Biochemist: The target is PurS, a subunit of phosphoribosylformylglycinamidine synthase from Verrucomicrobiota.

Target sequence: MKAKVIVMPKAAVLDPQGNAVRDAMQHLGMPEVRSVRIGKYMEIDIEGQNGELESRLHRLCRDLLSNPVIEDYELQKRESGKQEQSKTNTKTKPKRKTNQ

Starting minibinder: SRAMERPLRILADYSIALFPMREVFGMSDEEMDELMRELMEIAETIEDDEELYRRAGEILQRWNDRARRAAEAQ

Predicted structure:
Amino acid sequence: MKAKVIVMPKAAVLDPQGNAVRDAMQHLGMPEVRSVRIGKYMEIDIEGQNGELESRLHRLCRDLLSNPVIEDYELQKRESGKQEQSKTNTKTKPKRKTNQ
Amino acid sequence: SRAMERPLRILADYSIALFPMREVFGMSDEEMDELMRELMEIAETIEDDEELYRRAGEILQRWNDRARRAAEAQ
């Protein structure tokens, strides 16, 4: 099973990491930058595929790969069976990419 | 121990903010030590994790604002 995990800061929570990078980008010559959000993207190869593996993966996404107080995670699973996105505490839609 | 676990977790969760503060805005070792003391203090006194991370974010934002303003005044 191949899984993709996206971890992003919660939208309603102060994000000092994104703010620090935004301010740095503005200082270094891009005053047009309005916001920056920084997340983690992981691709995970797992031997096998079943509901028990998926349950353990969700626990690790919550307990190891993210901080549920300040972050949400999105888990996408591929190979065998349906392609599903598992939701987190706060549902977040991926932003549509505008660059080519 | 538990006393060290929470401050280390805050640093791990917010570590990307530290790079611009030091490398772009020139935050000193003394300022970094003071920031660490503030984070350790709330990690020892605030029991609720939601309040803890809210306060940690506010502390980091304040220090970033301070470092940025100091760099822009040069």

Structural biologist: Every structure and binding outcome here is a prediction from a modelled interface, not a measurement.

Biochemist: The first step is G57A, in the binder's third helix. What happens?

Structural biologist: Predicted affinity increases, and this becomes the parent, the design that further mutations build on. The starting binder has no reliable placement on the target, whereas this one docks with A57 against target L14 and P16. Alanine adds a methyl group and favors a helix more than glycine does, and either could help.

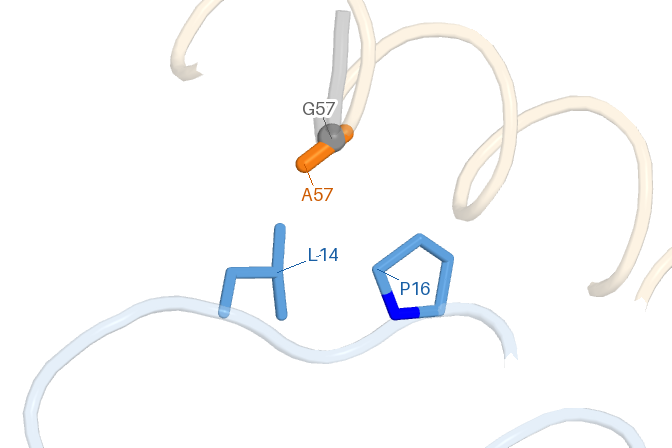
G57A beside target L14 and P16, with the old side chain gray, the new one orange and target residues blue. Throughout, dashed lines are the polar contacts of just the one model drawn; the text goes by what most predictions agree on, which may be fewer bonds.

Biochemist: What about Y14K, in the first helix, together with A57L?

Structural biologist: The modelled interaction gets much weaker. In the parent, binder Y14 lies against target P16, Q17 and I70, but the variant has no convincing pose. Lysine may bring charge into a largely nonpolar patch, and leucine may crowd target L14 and P16. The two effects can't be separated.

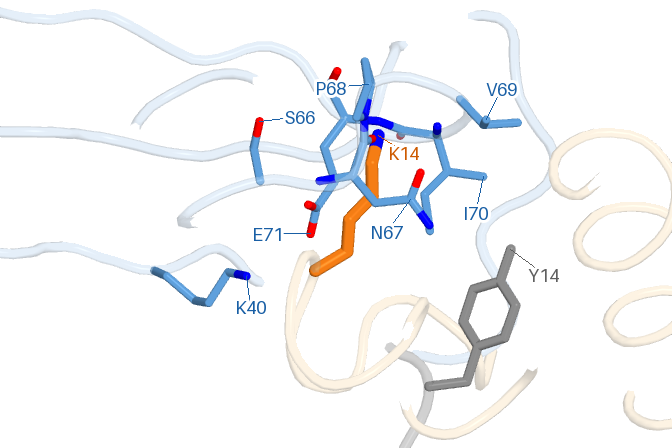
Y14K overlaid on the parent's pose, near target N67, V69, I70 and E71.

Biochemist: And if A57L is paired with F25R?

Structural biologist: That comes out far behind in the prediction. Binder F25, on the first helix, rests against target D23, A24 and H27 in the parent, and the placement now becomes uncertain. Arginine might seem to suit the aspartate, but losing the aromatic ring or enlarging position 57 could outweigh any attraction.

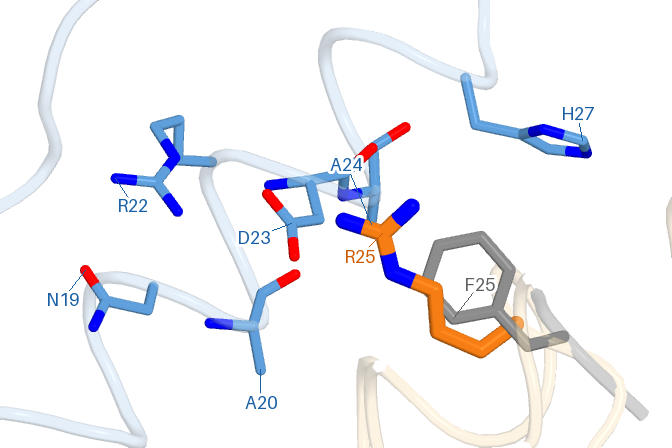
F25R superimposed on the parent's pose, with target D23, A24 and H27.

Biochemist: How do R9Y and D13K fare in the first helix?

Structural biologist: Predicted affinity decreases sharply. The parent's R9 only grazes target N67, but its D13 hydrogen-bonds to N67, touches I70 and has a backbone hydrogen bond to Q17. The variant doesn't dock reliably. I suspect the longer, oppositely charged lysine, though the tyrosine may contribute.

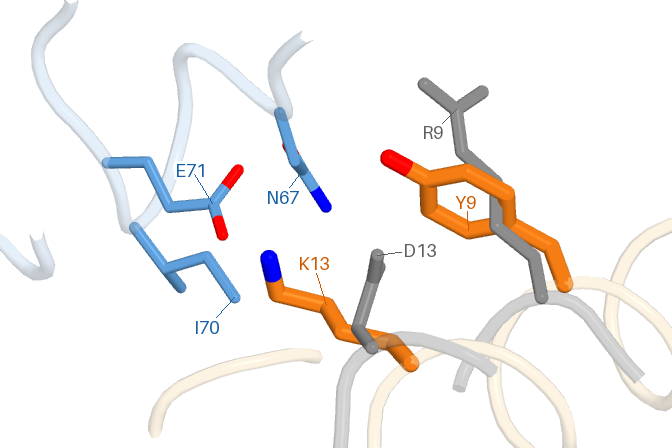
D13K and R9Y laid onto the parent's pose, by target N67, I70 and E71.

Biochemist: Next is Y14L with Q61Y. What does that give?

Structural biologist: A design far inferior by the score, with no dependable pose. Binder Q61, on the third helix, had touched target N19 and hydrogen-bonded to it. A bulky tyrosine may not reproduce that geometry, and the aromatic ring at binder position 14 disappears at the same time.

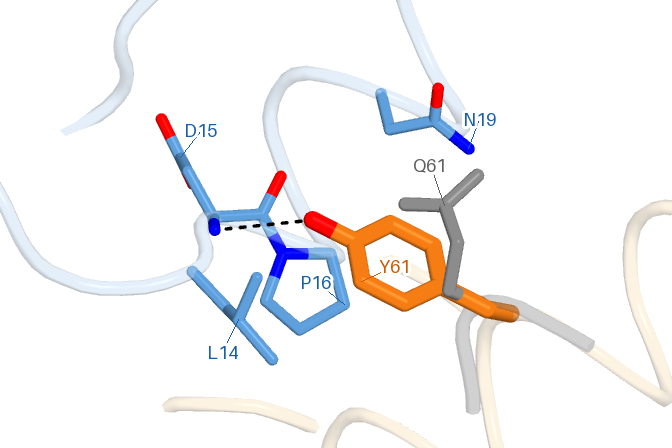
Q61Y with target L14, D15, P16 and N19.

Biochemist: What does E50A do?

Structural biologist: The prediction is essentially unchanged, so the parent keeps E50. This third-helix position only brushes target V69 with either side chain, which suggests the carboxylate contributes little here.

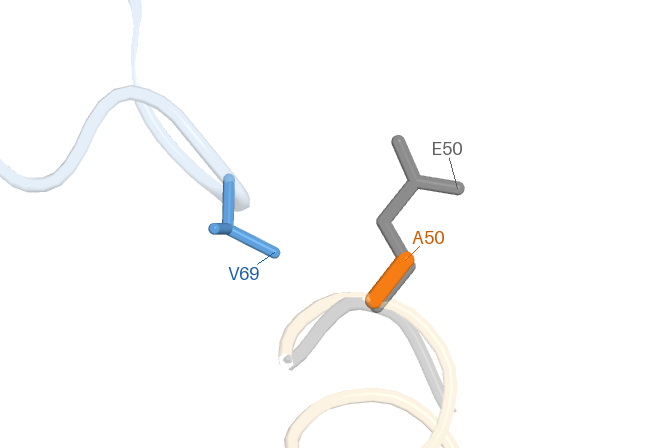
E50A next to target V69.

Biochemist: And L60R, further along that helix?

Structural biologist: The modelled interaction becomes far weaker. Binder L60 sits against target P16, and with arginine the binder has no well-defined placement. The proline ring offers a nonpolar surface and nothing to compensate a charge, which probably explains why leucine suits it better.

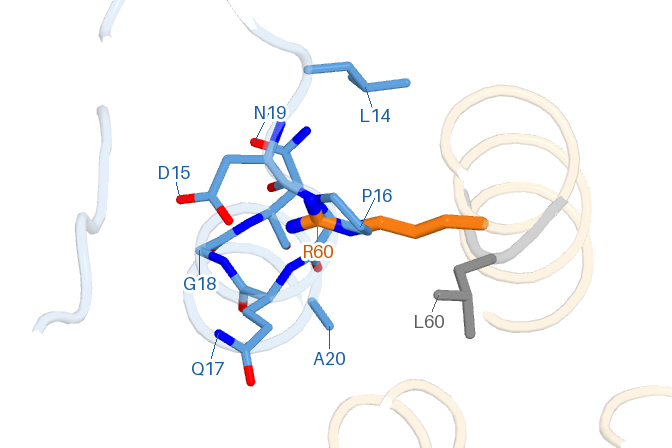
L60R overlaid on the parent's pose, with target P16 and its neighbors from L14 to A20.

Biochemist: What happens with Y14T alone?

Structural biologist: It falls far behind the parent in the prediction. No trustworthy pose remains, and this time one mutation is responsible. Threonine retains a hydroxyl, but is probably too short to cover target P16, Q17 and I70 as the tyrosine does.

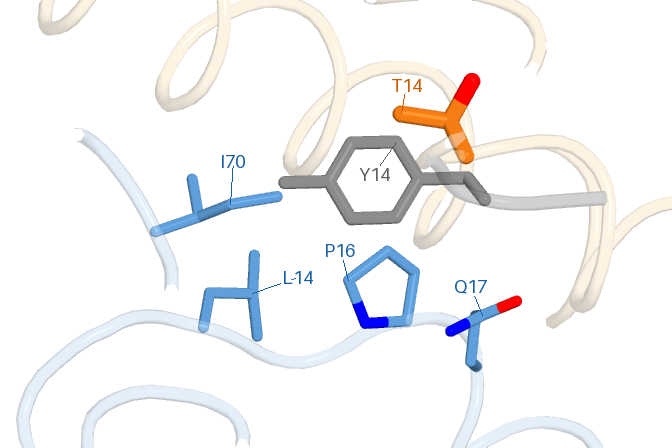
Y14T placed on the parent's pose, beside target L14, P16, Q17 and I70.

Biochemist: How about V24H with Q61I?

Structural biologist: There is a large decrease in predicted affinity, and the docking becomes uncertain. The parent's V24, on the first helix, meets target A24, H27 and L28, where a larger, more polar histidine may fit poorly. Meanwhile, an isoleucine side chain at 61 cannot hydrogen-bond to target N19. Either change could be the cause.

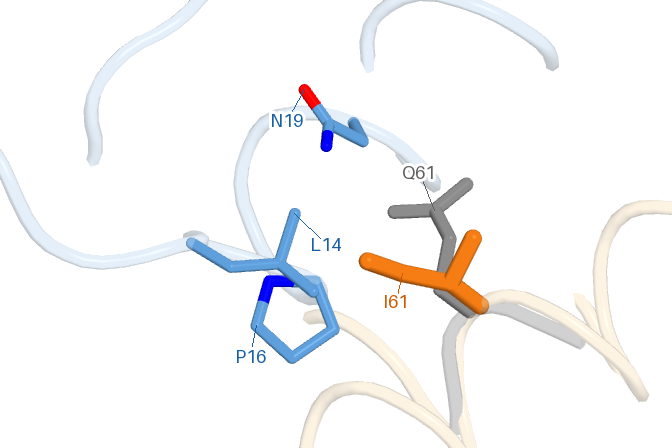
Q61I superimposed on the parent's pose, near target L14, P16 and N19.

Biochemist: And Y53F with A57I, both in the third helix?

Structural biologist: That pair is greatly inferior by the score and has no reliable pose. Binder Y53 had hydrogen-bonded to target N67 while lying against V69 and I70, and phenylalanine lacks its hydroxyl. Isoleucine also adds bulk at 57. Every variant going beyond alanine there has fared badly, though always with a second mutation, so crowding remains an inference.

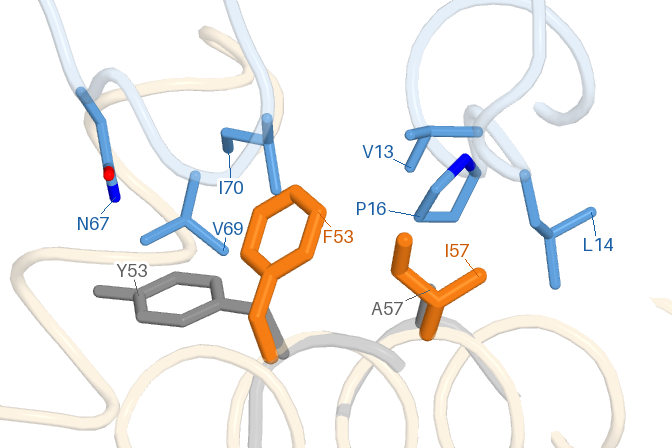
Y53F and A57I laid onto the parent's pose, with target L14, P16, N67, V69 and I70.

Biochemist: What comes of S15D and P20V in the first helix?

Structural biologist: The modelled interaction gets much stronger, and both join G57A in the parent. Binder D15 keeps the backbone hydrogen bond that serine made to target Q17. Binder V20 touches target A20 and A24, while the proline also reached V21. Elsewhere, binder R9 now hydrogen-bonds to the backbone of target S66 and leans on N67, and binder A17 gains a backbone hydrogen bond to target Q17. Binder V24 loses target H27.

Contacts at the mutated positions don't explain so large a gain. Removing a proline may let the helix settle better, but neither mutation is tested alone.

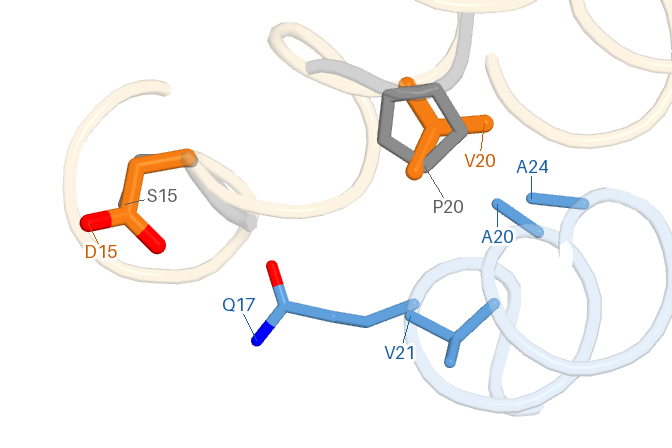
P20V and S15D with target Q17, A20, V21 and A24.

Biochemist: What does A17T do in that same helix?

Structural biologist: It comes out ahead in the prediction and is carried forward. Alanine touched target Q17 and made a backbone hydrogen bond to it. Threonine keeps both, reaches target P16, and adds hydrogen bonds to Q17's side chain and backbone. Its hydroxyl and methyl seem well matched to this partly polar spot. Binder D15 also trades its backbone bond to Q17 for a side-chain one, while binder I16 and F25 stop packing against target Q17 and A24, respectively.

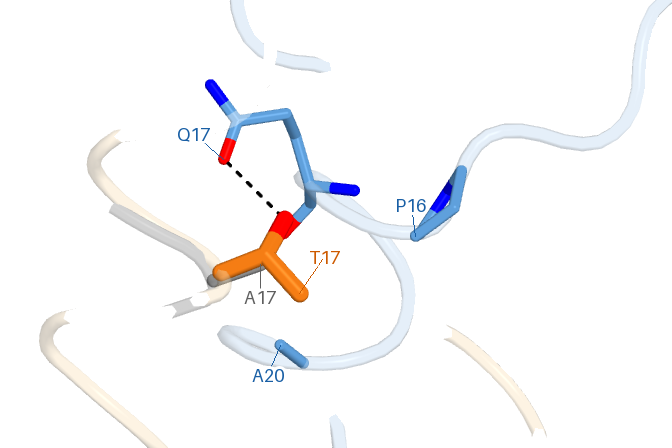
A17T beside target P16, Q17 and A20.

Biochemist: The next step combines P7F and N64L. How does it compare?

Structural biologist: Predicted affinity increases, so the parent takes both. On the third helix, binder N64 touched target A20 and hydrogen-bonded to D23. Leucine gives up that bond and lies against target N19 and A20, while binder Y14 loses contact with target Q17. Position 7 has no lasting target contact before or after. The gain could reflect leucine's packing, a steadier first helix without proline, or both.

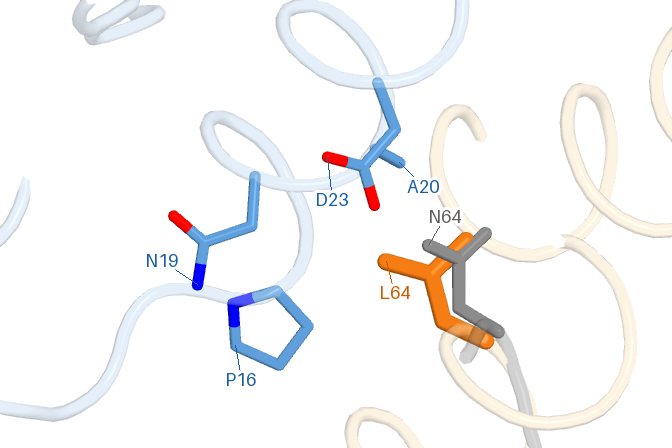
N64L with target P16, N19, A20 and D23.

Biochemist: What about D15T?

Structural biologist: The modelled interaction gets weaker. Binder D15 hydrogen-bonds to target Q17, whereas threonine hardly reaches it. The carboxylate is probably better placed to accept a bond from the glutamine amide.

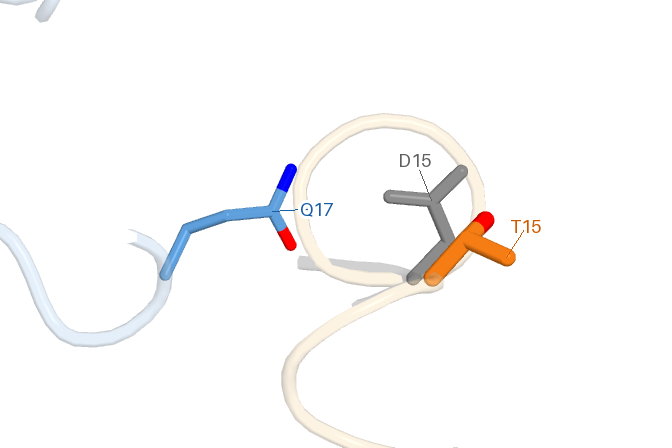
D15T next to target Q17.

Biochemist: And Y14L together with T17S?

Structural biologist: They land far behind in the prediction. Leucine at binder position 14 still touches target P16, as tyrosine did. Serine keeps contact with P16 and some bonding to Q17, but lacks the parent threonine's hydrogen bonds to the target backbone at P16 and Q17, and its contact with A20. Threonine's methyl may both fill space and orient the hydroxyl, though losing the tyrosine could matter as much.

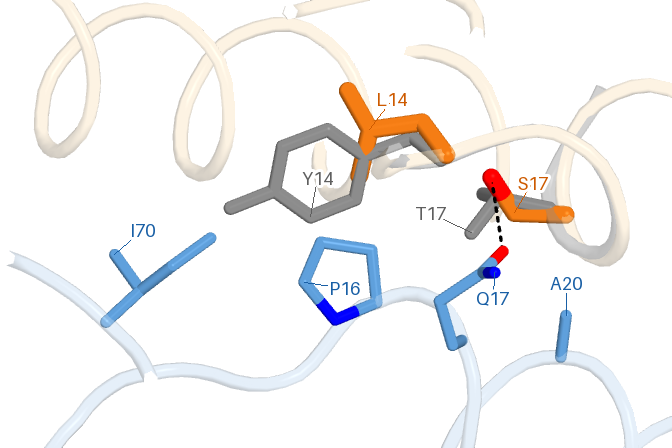
T17S and Y14L with target P16, Q17, A20 and I70.

Biochemist: How does D15P with L64I turn out?

Structural biologist: It is inferior by the score. Proline loses the hydrogen bond to target Q17, and binder D13 and T17 each lose one to that residue too, suggesting a local disturbance of the helix. Isoleucine keeps target A20 but loses N19. Binder Q61 gains contact with target P16, apparently without making up the difference. The cost could come from either mutation.

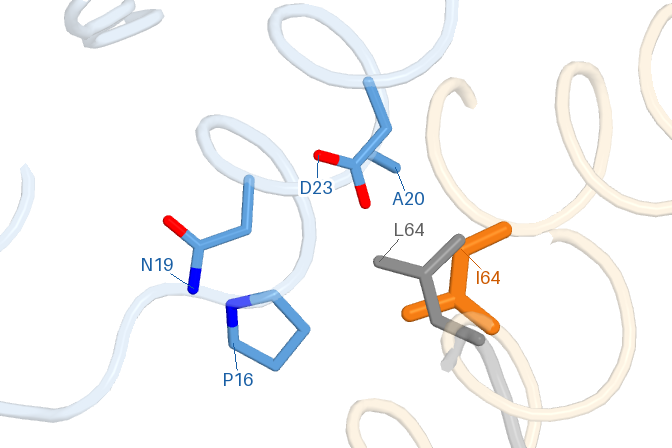
L64I beside target P16, N19, A20 and D23.

Biochemist: What does Y14V do?

Structural biologist: Predicted affinity decreases greatly. The parent's Y14 rests on target P16, while valine loses that contact and merely skims Q17. As with threonine earlier, a short, branched side chain seems unable to stand in for the ring.

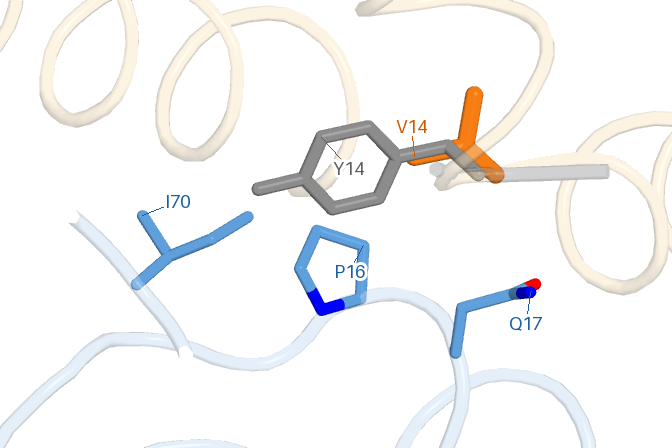
Y14V with target P16, Q17 and I70.

Biochemist: Which design is best overall?

Structural biologist: The one carrying P7F, S15D, A17T, P20V, G57A and N64L. It is far ahead of the start in the prediction, with a confidently modelled interface.

Its sequence: SRAMERFLRILADYDITLFVMREVFGMSDEEMDELMRELMEIAETIEDDEELYRRAAEILQRWLDRARRAAEAQ

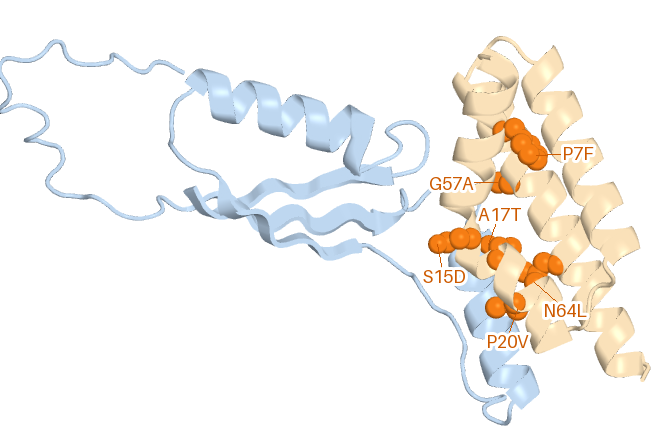
The final complex, with the target pale blue, the binder pale orange and side chains that differ from the start as orange spheres.

Biochemist: So what does this target want from a binder?

Structural biologist: The predictions favor two helices gathered around target P16 and Q17. At P16 they favor nonpolar cover from binder Y14, L60 and a small alanine at 57, which also meets target L14. At Q17 they favor hydrogen bonds, from aspartate at binder position 15, threonine at 17 and the nearby backbone.

Around that center, binder V20, V24, F25 and L64 lay hydrophobic side chains along the target helix from N19 to H27. Binder Q61 hydrogen-bonds to target N19, and binder R68 forms a salt bridge with target D23, although no step tests it. At the target's loop, binder R9 and D13 bond to S66 and N67, respectively, and binder Y53 covers N67 and V69.

The clearest things to avoid, by these predictions, are a short side chain at binder position 14, arginine at 60 and losing the hydrogen bond from 15. Paired mutations also argue, less firmly, against bulk at 57, replacing the glutamine at 61 and proline within the first helix.